Mutating a nanobody against a bacterial response regulator

The target was a bacterial response regulator transcription factor.

Target sequence: MTDSKTILIIEDEKVILHTLKDFLEVEGYDVLIAGNGLVALELLNNTPMPDLLLLDMKMPKMNGWEFARAYSENFKERAPIIVATAAVDAEQRARDVNAIDWVEKPFNLDILLEKIKKYTFQ

Starting nanobody, numbered sequentially along the chain: QVQLQESGGGLVQPGGSLRLSCAASGSNFSDLILGWYRQDPGKGRELVALIADDGKTNYAGSVKGRFTISRDNAKNTVYLEMSSLKPEDTAVYYCNARDADYYRGGGGFWGQGTQVTVSS

Co-folded model of the target and the binder:
Amino acid sequence: MTDSKTILIIEDEKVILHTLKDFLEVEGYDVLIAGNGLVALELLNNTPMPDLLLLDMKMPKMNGWEFARAYSENFKERAPIIVATAAVDAEQRARDVNAIDWVEKPFNLDILLEKIKKYTFQ
Amino acid sequence: QVQLQESGGGLVQPGGSLRLSCAASGSNFSDLILGWYRQDPGKGRELVALIADDGKTNYAGSVKGRFTISRDNAKNTVYLEMSSLKPEDTAVYYCNARDADYYRGGGGFWGQGTQVTVSS
Repeated sequence: MTDSKTILIIEDEKVILHTLKDFLEVEGYDVLIAGNGLVALELLNNTPMPDLLLLDMKMPKMNGWEFARAYSENFKERAPIIVATAAVDAEQRARDVNAIDWVEKPFNLDILLEKIKKYTFQ
Repeated sequence: QVQLQESGGGLVQPGGSLRLSCAASGSNFSDLILGWYRQDPGKGRELVALIADDGKTNYAGSVKGRFTISRDNAKNTVYLEMSSLKPEDTAVYYCNARDADYYRGGGGFWGQGTQVTVSS
């Protein structure tokens, strides 16, 4: 039995996705990735709920706001969300989707890890 | 499905250069995300450089400006050009290949590694 926590990363940029996946796996997390909101919803319907979502707000096909709405409508028990955004109003964007926190893009991996540890009690 | 073989490692003086190559056999190379990783004895593997199927790249901060990853899809080969080498770059370097749609079942494939030693 493992105590590892699972992070779902929702991000359209493949290099970012795989860089974050590798980084978090080295830190001891299980990591799921989705290239857009639609893939993320399908994954969530077919896997146990992750412990935390890292959600990019700007994505093709289904953006972060559209994903967050569908997420709240389709799942009663939901993992907390950290929003990833480049916007100067990032706190407001996090509130718009009921996220527990936000991180600025481009990522500082040390800051990202601190927040992930905080919200996964690591 | 995919077999990876690294080459090009060796002993080099600080400030020197090396080019690592990783030849892939098997599946659709052009659809893969390719990377170079390195490992010091007793430590975990760290990402050095990554190149996606669309050609976009990312580098560890410690190697930015000194290392360049590239791919040649016609030769099924990924390269790591290393310059301004430092003793801290000493490690076993591993090639990795993975499906761009990792969630849908692609697992990563690893080479056997090639030693790079930068003597002080």

All structures were computed, and so was every verdict on whether a mutation strengthened, weakened or preserved binding; nothing was measured.

The first candidate, I33L in the nanobody's CDR1, was predicted to be favorable for binding. The isoleucine had rested against the target's K14 and H18, while the leucine kept only H18. Elsewhere, the nanobody's R98 gained a hydrogen bond to that same histidine. Leucine branches farther from the backbone than isoleucine, and the change of shape may have let the two side chains fit better around the ring. I33L was carried forward.

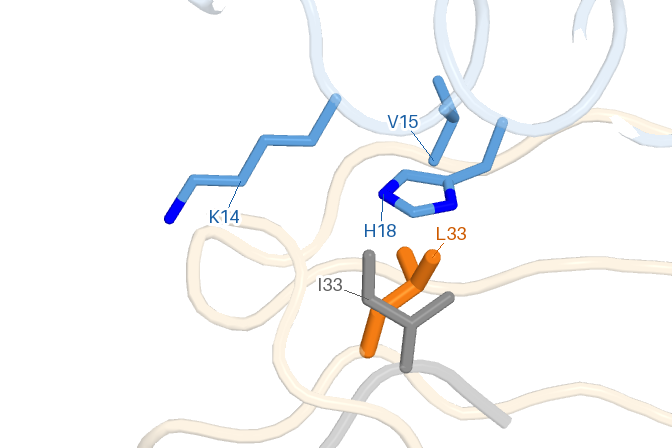
I33L beside the target's K14, V15 and H18, with the old side chain in gray, the new one in orange and target residues in blue. These views use one predicted model apiece and draw its polar contacts as dashes; some don't hold up in repeat predictions, and the text doesn't count them.

Following R98Q in CDR3, the modelled complex was less stable than with the best design so far. The arginine had lain against the target's H18, hydrogen-bonded to it and formed a salt bridge with D22, at the price of sitting near the positive K21. Glutamine kept only the packing against H18. The nanobody's A52 and D53 settled against the target's K14, but its L47 and Y103 lost touch with T19 and L43. The arginine's polar bonds were apparently worth more than relief from the nearby like charge, and it stayed.

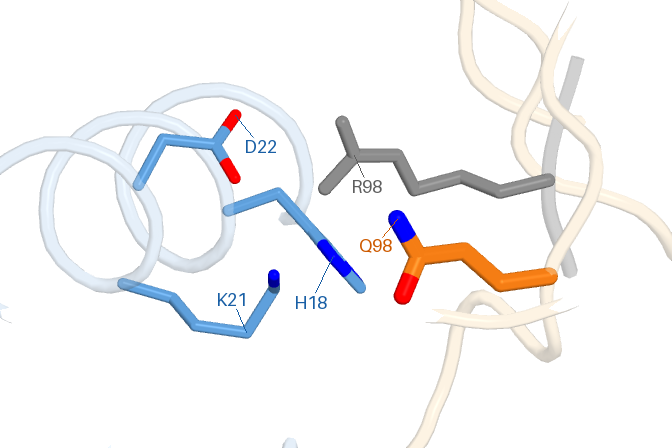
R98Q with the target's H18, K21 and D22.

Between the best design so far and its A52D variant, the prediction favored neither. This CDR2 alanine had only grazed the target's K14 and V15. Aspartate made fuller contact with both, as did the nanobody's L33. In exchange, the nanobody's K56 lost its salt bridge to the target's E13, and Y37 no longer leaned on D22. Gains and losses may simply have cancelled, and the mutation was not kept at this point.

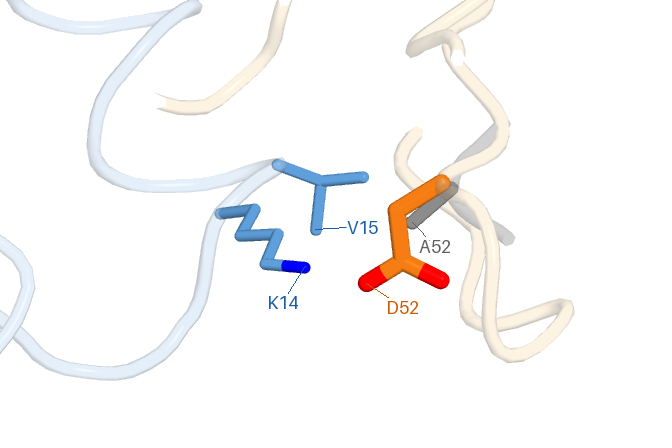
A52D with the target's K14 and V15.

The triple mutant A52Y/K56L/D101M was computed to be far worse than the best design so far, and it could not be placed reliably on the target. Before the change, K56 in CDR2 had lain along the target's E13 and paired with its charge. A52 had been in faint contact with the target's K14 and V15, and D101 in CDR3 with K14. Putting larger or greasier side chains beside this charged patch may have caused trouble, but no single mutation could be blamed. All three were dropped.

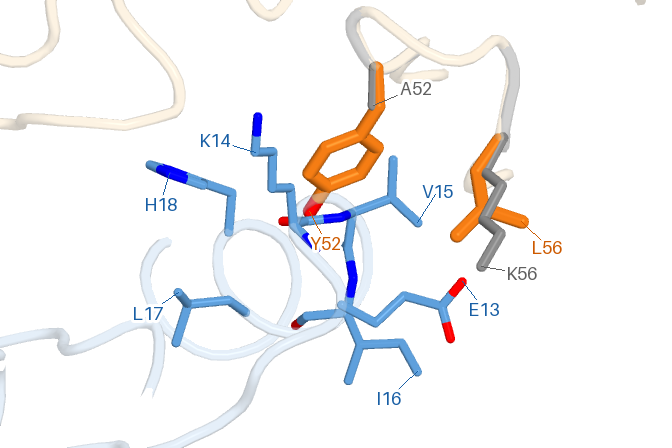
K56L and A52Y, with the variant laid onto the earlier design's pose, beside the target's E13, K14, V15, I16, L17 and H18.

G105L in CDR3 left the nanobody a weaker predicted binder. The glycine had just brushed the target's K21, and the leucine found no lasting partner. The nanobody's L33 and Y103 picked up contacts with the target's K14 and V39, but the backbone of A100 lost a hydrogen bond to H18. Glycine allows backbone shapes that leucine does not, so the loop may have shifted to make room for a side chain that offered nothing in return. The glycine was retained.

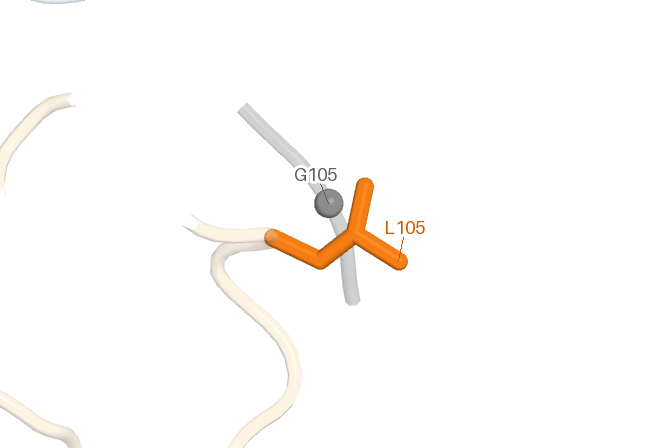
G105L, with no target residue close enough to be drawn.

K56Y, tested alone, was predicted to be strongly unfavorable and gave no dependable binding mode. Tyrosine put a broad, neutral ring where a flexible, positive lysine had met the target's E13. The lost salt bridge was probably not the whole explanation, since the A52D candidate had lost it too without an overall penalty. A poor fit for the ring may have added to the cost. The lysine stayed.

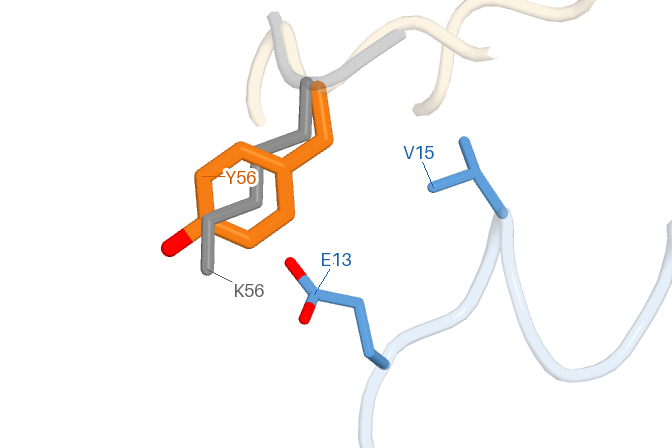
K56Y, with the variant laid onto the earlier design's pose, beside the target's E13 and V15.

With I51W in CDR2, the computed complex was much less stable, and its arrangement became uncertain. The isoleucine had made only glancing contact with the target's V15, so lost contacts did not explain the result. This position usually points into a nanobody's own core, where tryptophan could have distorted the loop that faces the target. The mutation was discarded.

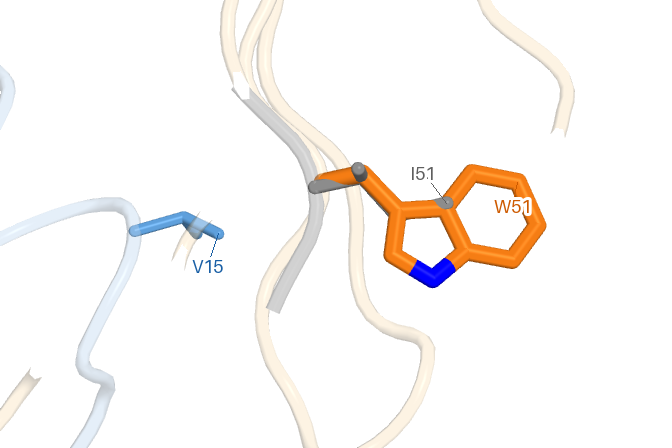
I51W with the target's V15.

Of the best design so far and its T57L variant, the better predicted binder was the existing design. At this CDR2 position, threonine and leucine both merely skimmed the target's V15, and the contacts offered no explanation. Threonine suits extended backbones, so the cost may have arisen within the nanobody. T57 remained.

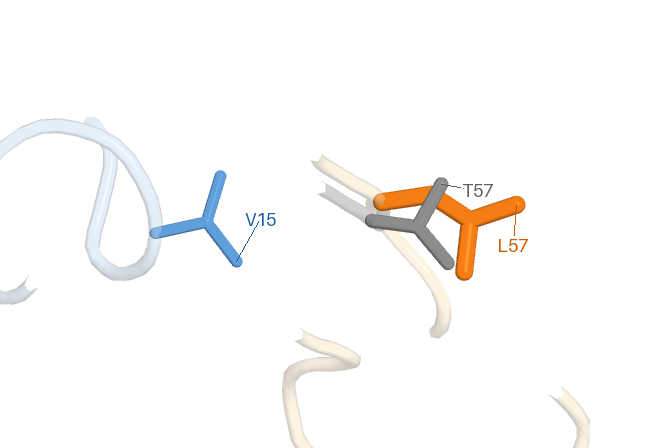
T57L with the target's V15.

L50D, at the start of CDR2, came out far worse in the prediction, with no trustworthy placement on the target. The leucine had nestled against the target's V15, H18 and T19, in the middle of the helical face that the nanobody covered. A carboxylate there would have to shed its water with no clear positive partner to compensate, which was a plausible reason for the drop. The leucine was kept.

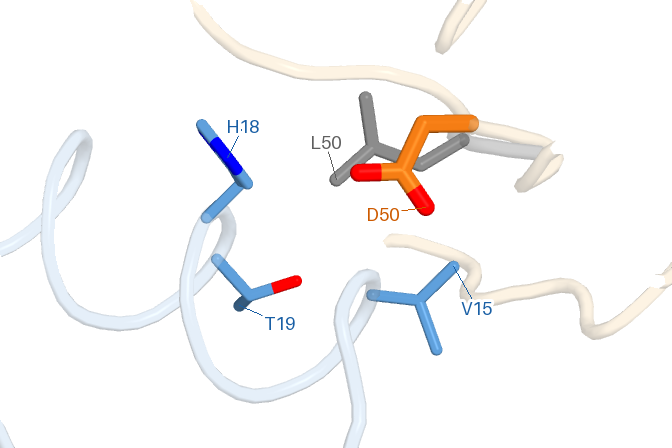
L50D, with the variant laid onto the earlier design's pose, beside the target's V15, H18 and T19.

D53T left the nanobody a much weaker binder by computation, again without a well-defined complex. This CDR2 aspartate had formed a salt bridge with the target's K14, which a neutral threonine could not replace. The result suggested that this charge pair helped hold the loop in position, and D53 stayed.

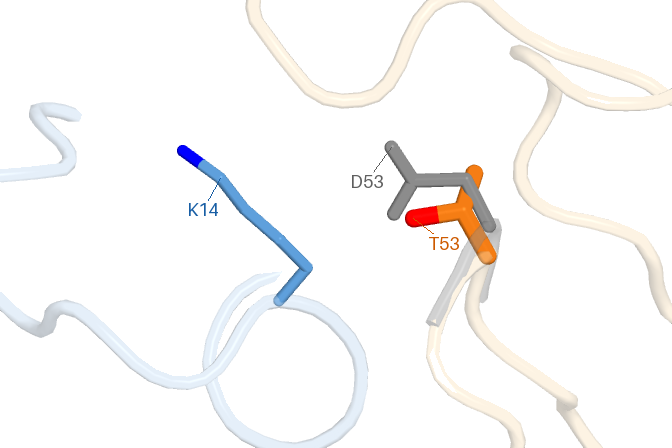
D53T with the target's K14.

Y102D in CDR3 had a favorable predicted effect on binding. Both tyrosine and aspartate came only fleetingly near the target's I33, so the contacts did not account for the gain. An exposed aspartate may have suited the loop's shape or its watery surroundings better than an aromatic ring. Y102D joined I33L in the best design so far.

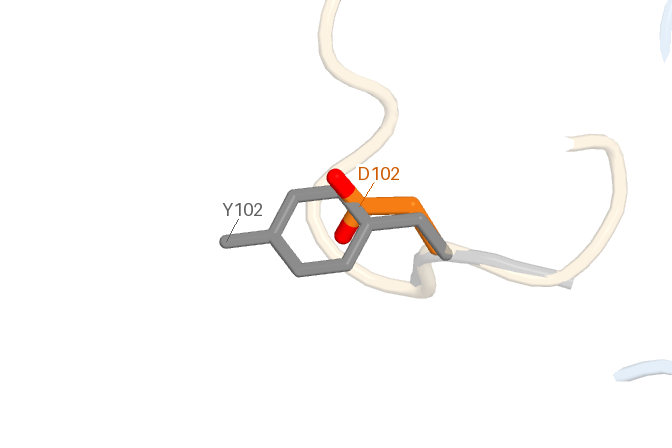
Y102D, with no target residue close enough to be drawn.

After N58L, the complex was expected to be much less stable. The asparagine, at the end of CDR2, had touched the target's V15 and hydrogen-bonded to T19. Leucine preserved the V15 contact but had no polar group to offer T19, and the nanobody's L50 also slipped off H18. The hydrogen bond seemed to matter more than extra hydrophobic surface, so N58 was retained.

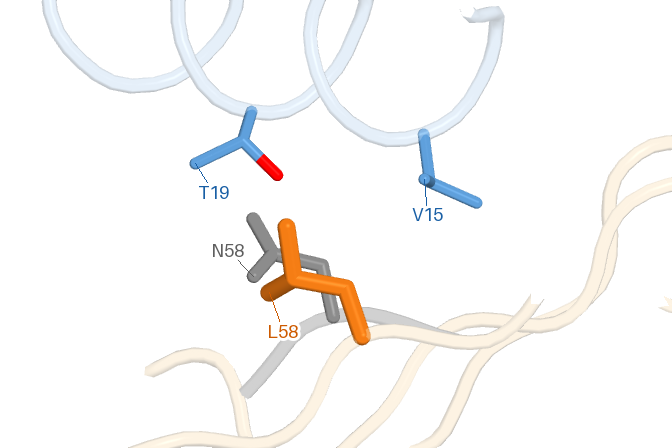
N58L with the target's V15 and T19.

Set against the best design so far, N28G/A52D/Y103P was the better predicted binder. Position 28 in CDR1 had no persistent target contact before or after. D52 again pressed against the target's K14 and V15, while the nanobody's K56 stopped lying along E13. In CDR3, Y103 had touched the target's I33 and L43 and made a backbone-to-backbone hydrogen bond with that I33. Proline gave up the packing against the isoleucine but kept the hydrogen bond and the L43 contact, and the neighboring R104 came to rest on the target's L32.

Proline may have stiffened the loop in a shape suited to this target strand. A52D alone had been neutral in an earlier background, however, and neither of the other mutations was tested separately, so the credit belonged to the set. All three were carried forward.

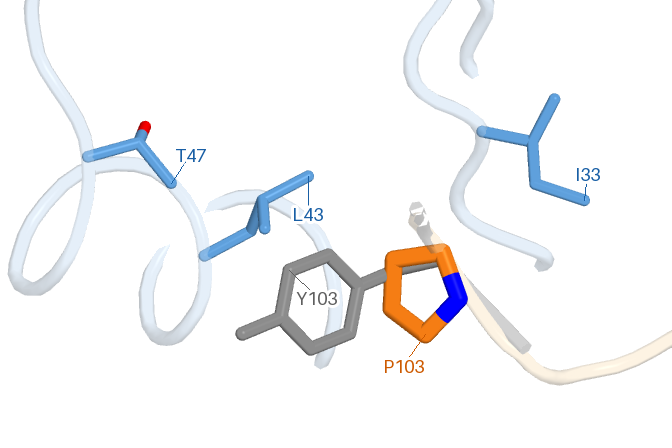
Y103P with the target's I33, L43 and T47.

L50N was computed to be about equivalent to the new best design so far. The leucine had been touching the target's V15 and H18. Asparagine let go of H18, stayed against V15 and added a hydrogen bond to its backbone, while the nanobody's L33 also reached V15. Asparagine is close to aspartate in size and shape, so this result suggested that charge, more than polarity, had been the problem with L50D. With no gain, the leucine stayed.

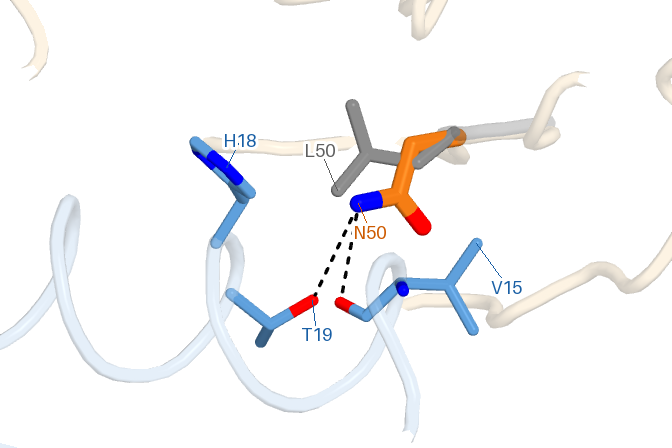
L50N with the target's V15, H18 and T19.

R98F made the nanobody a far weaker predicted binder, with no convincing position on the target. Phenylalanine could in principle stack against the target's H18, but it could supply neither the arginine's hydrogen bond to that ring nor its salt bridge with D22. As with glutamine, losing these bonds was the likely cost, and the mutation was dropped.

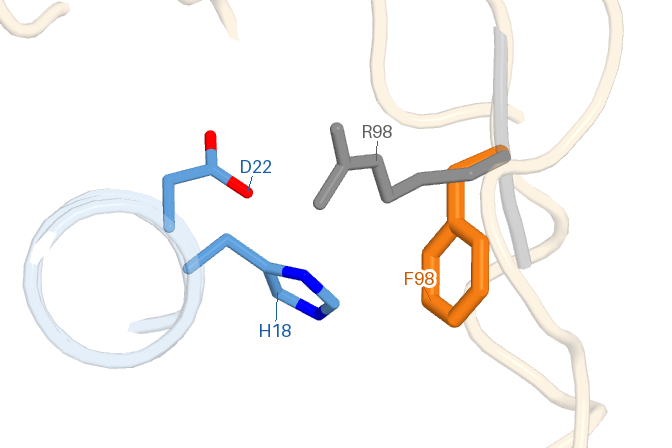
R98F, with the variant laid onto the earlier design's pose, beside the target's H18 and D22.

The best design overall carried N28G/I33L/A52D/Y102D/Y103P. It was predicted to bind far better than the starting nanobody, through a confidently modelled interface.

Final sequence: QVQLQESGGGLVQPGGSLRLSCAASGSGFSDLLLGWYRQDPGKGRELVALIDDDGKTNYAGSVKGRFTISRDNAKNTVYLEMSSLKPEDTAVYYCNARDADDPRGGGGFWGQGTQVTVSS

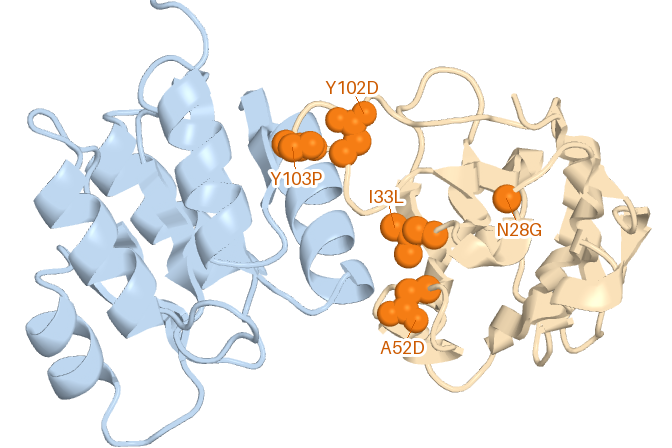
The whole final complex, with the target in pale blue, the nanobody in pale orange and the side chains that differ from the start as orange spheres.

For this target, the predictions favored a binder that covered the helix from K14 to D22 with well-matched polar partners. On the nanobody, that meant arginine at 98 for the target's H18 and D22, aspartate at 53 for K14, asparagine at 58 for T19, and lysine at 56 near E13. Around the target's V15 and H18, they favored leucine at nanobody position 33 and an uncharged residue at 50, either leucine or asparagine. The framework residues Y37 and L47, never varied, met the target's D22 and T19.

CDR3 supplied a second patch, with P103 and R104 against the target's L32, I33 and L43. The predictions favored aspartate over tyrosine at nanobody position 102, and supported P103 as part of a set with G28 and D52. They disfavored replacing the polar partners, putting a negative charge at 50, and adding hydrophobic bulk at 51, 57 or 105, where the original residues hardly reached the target.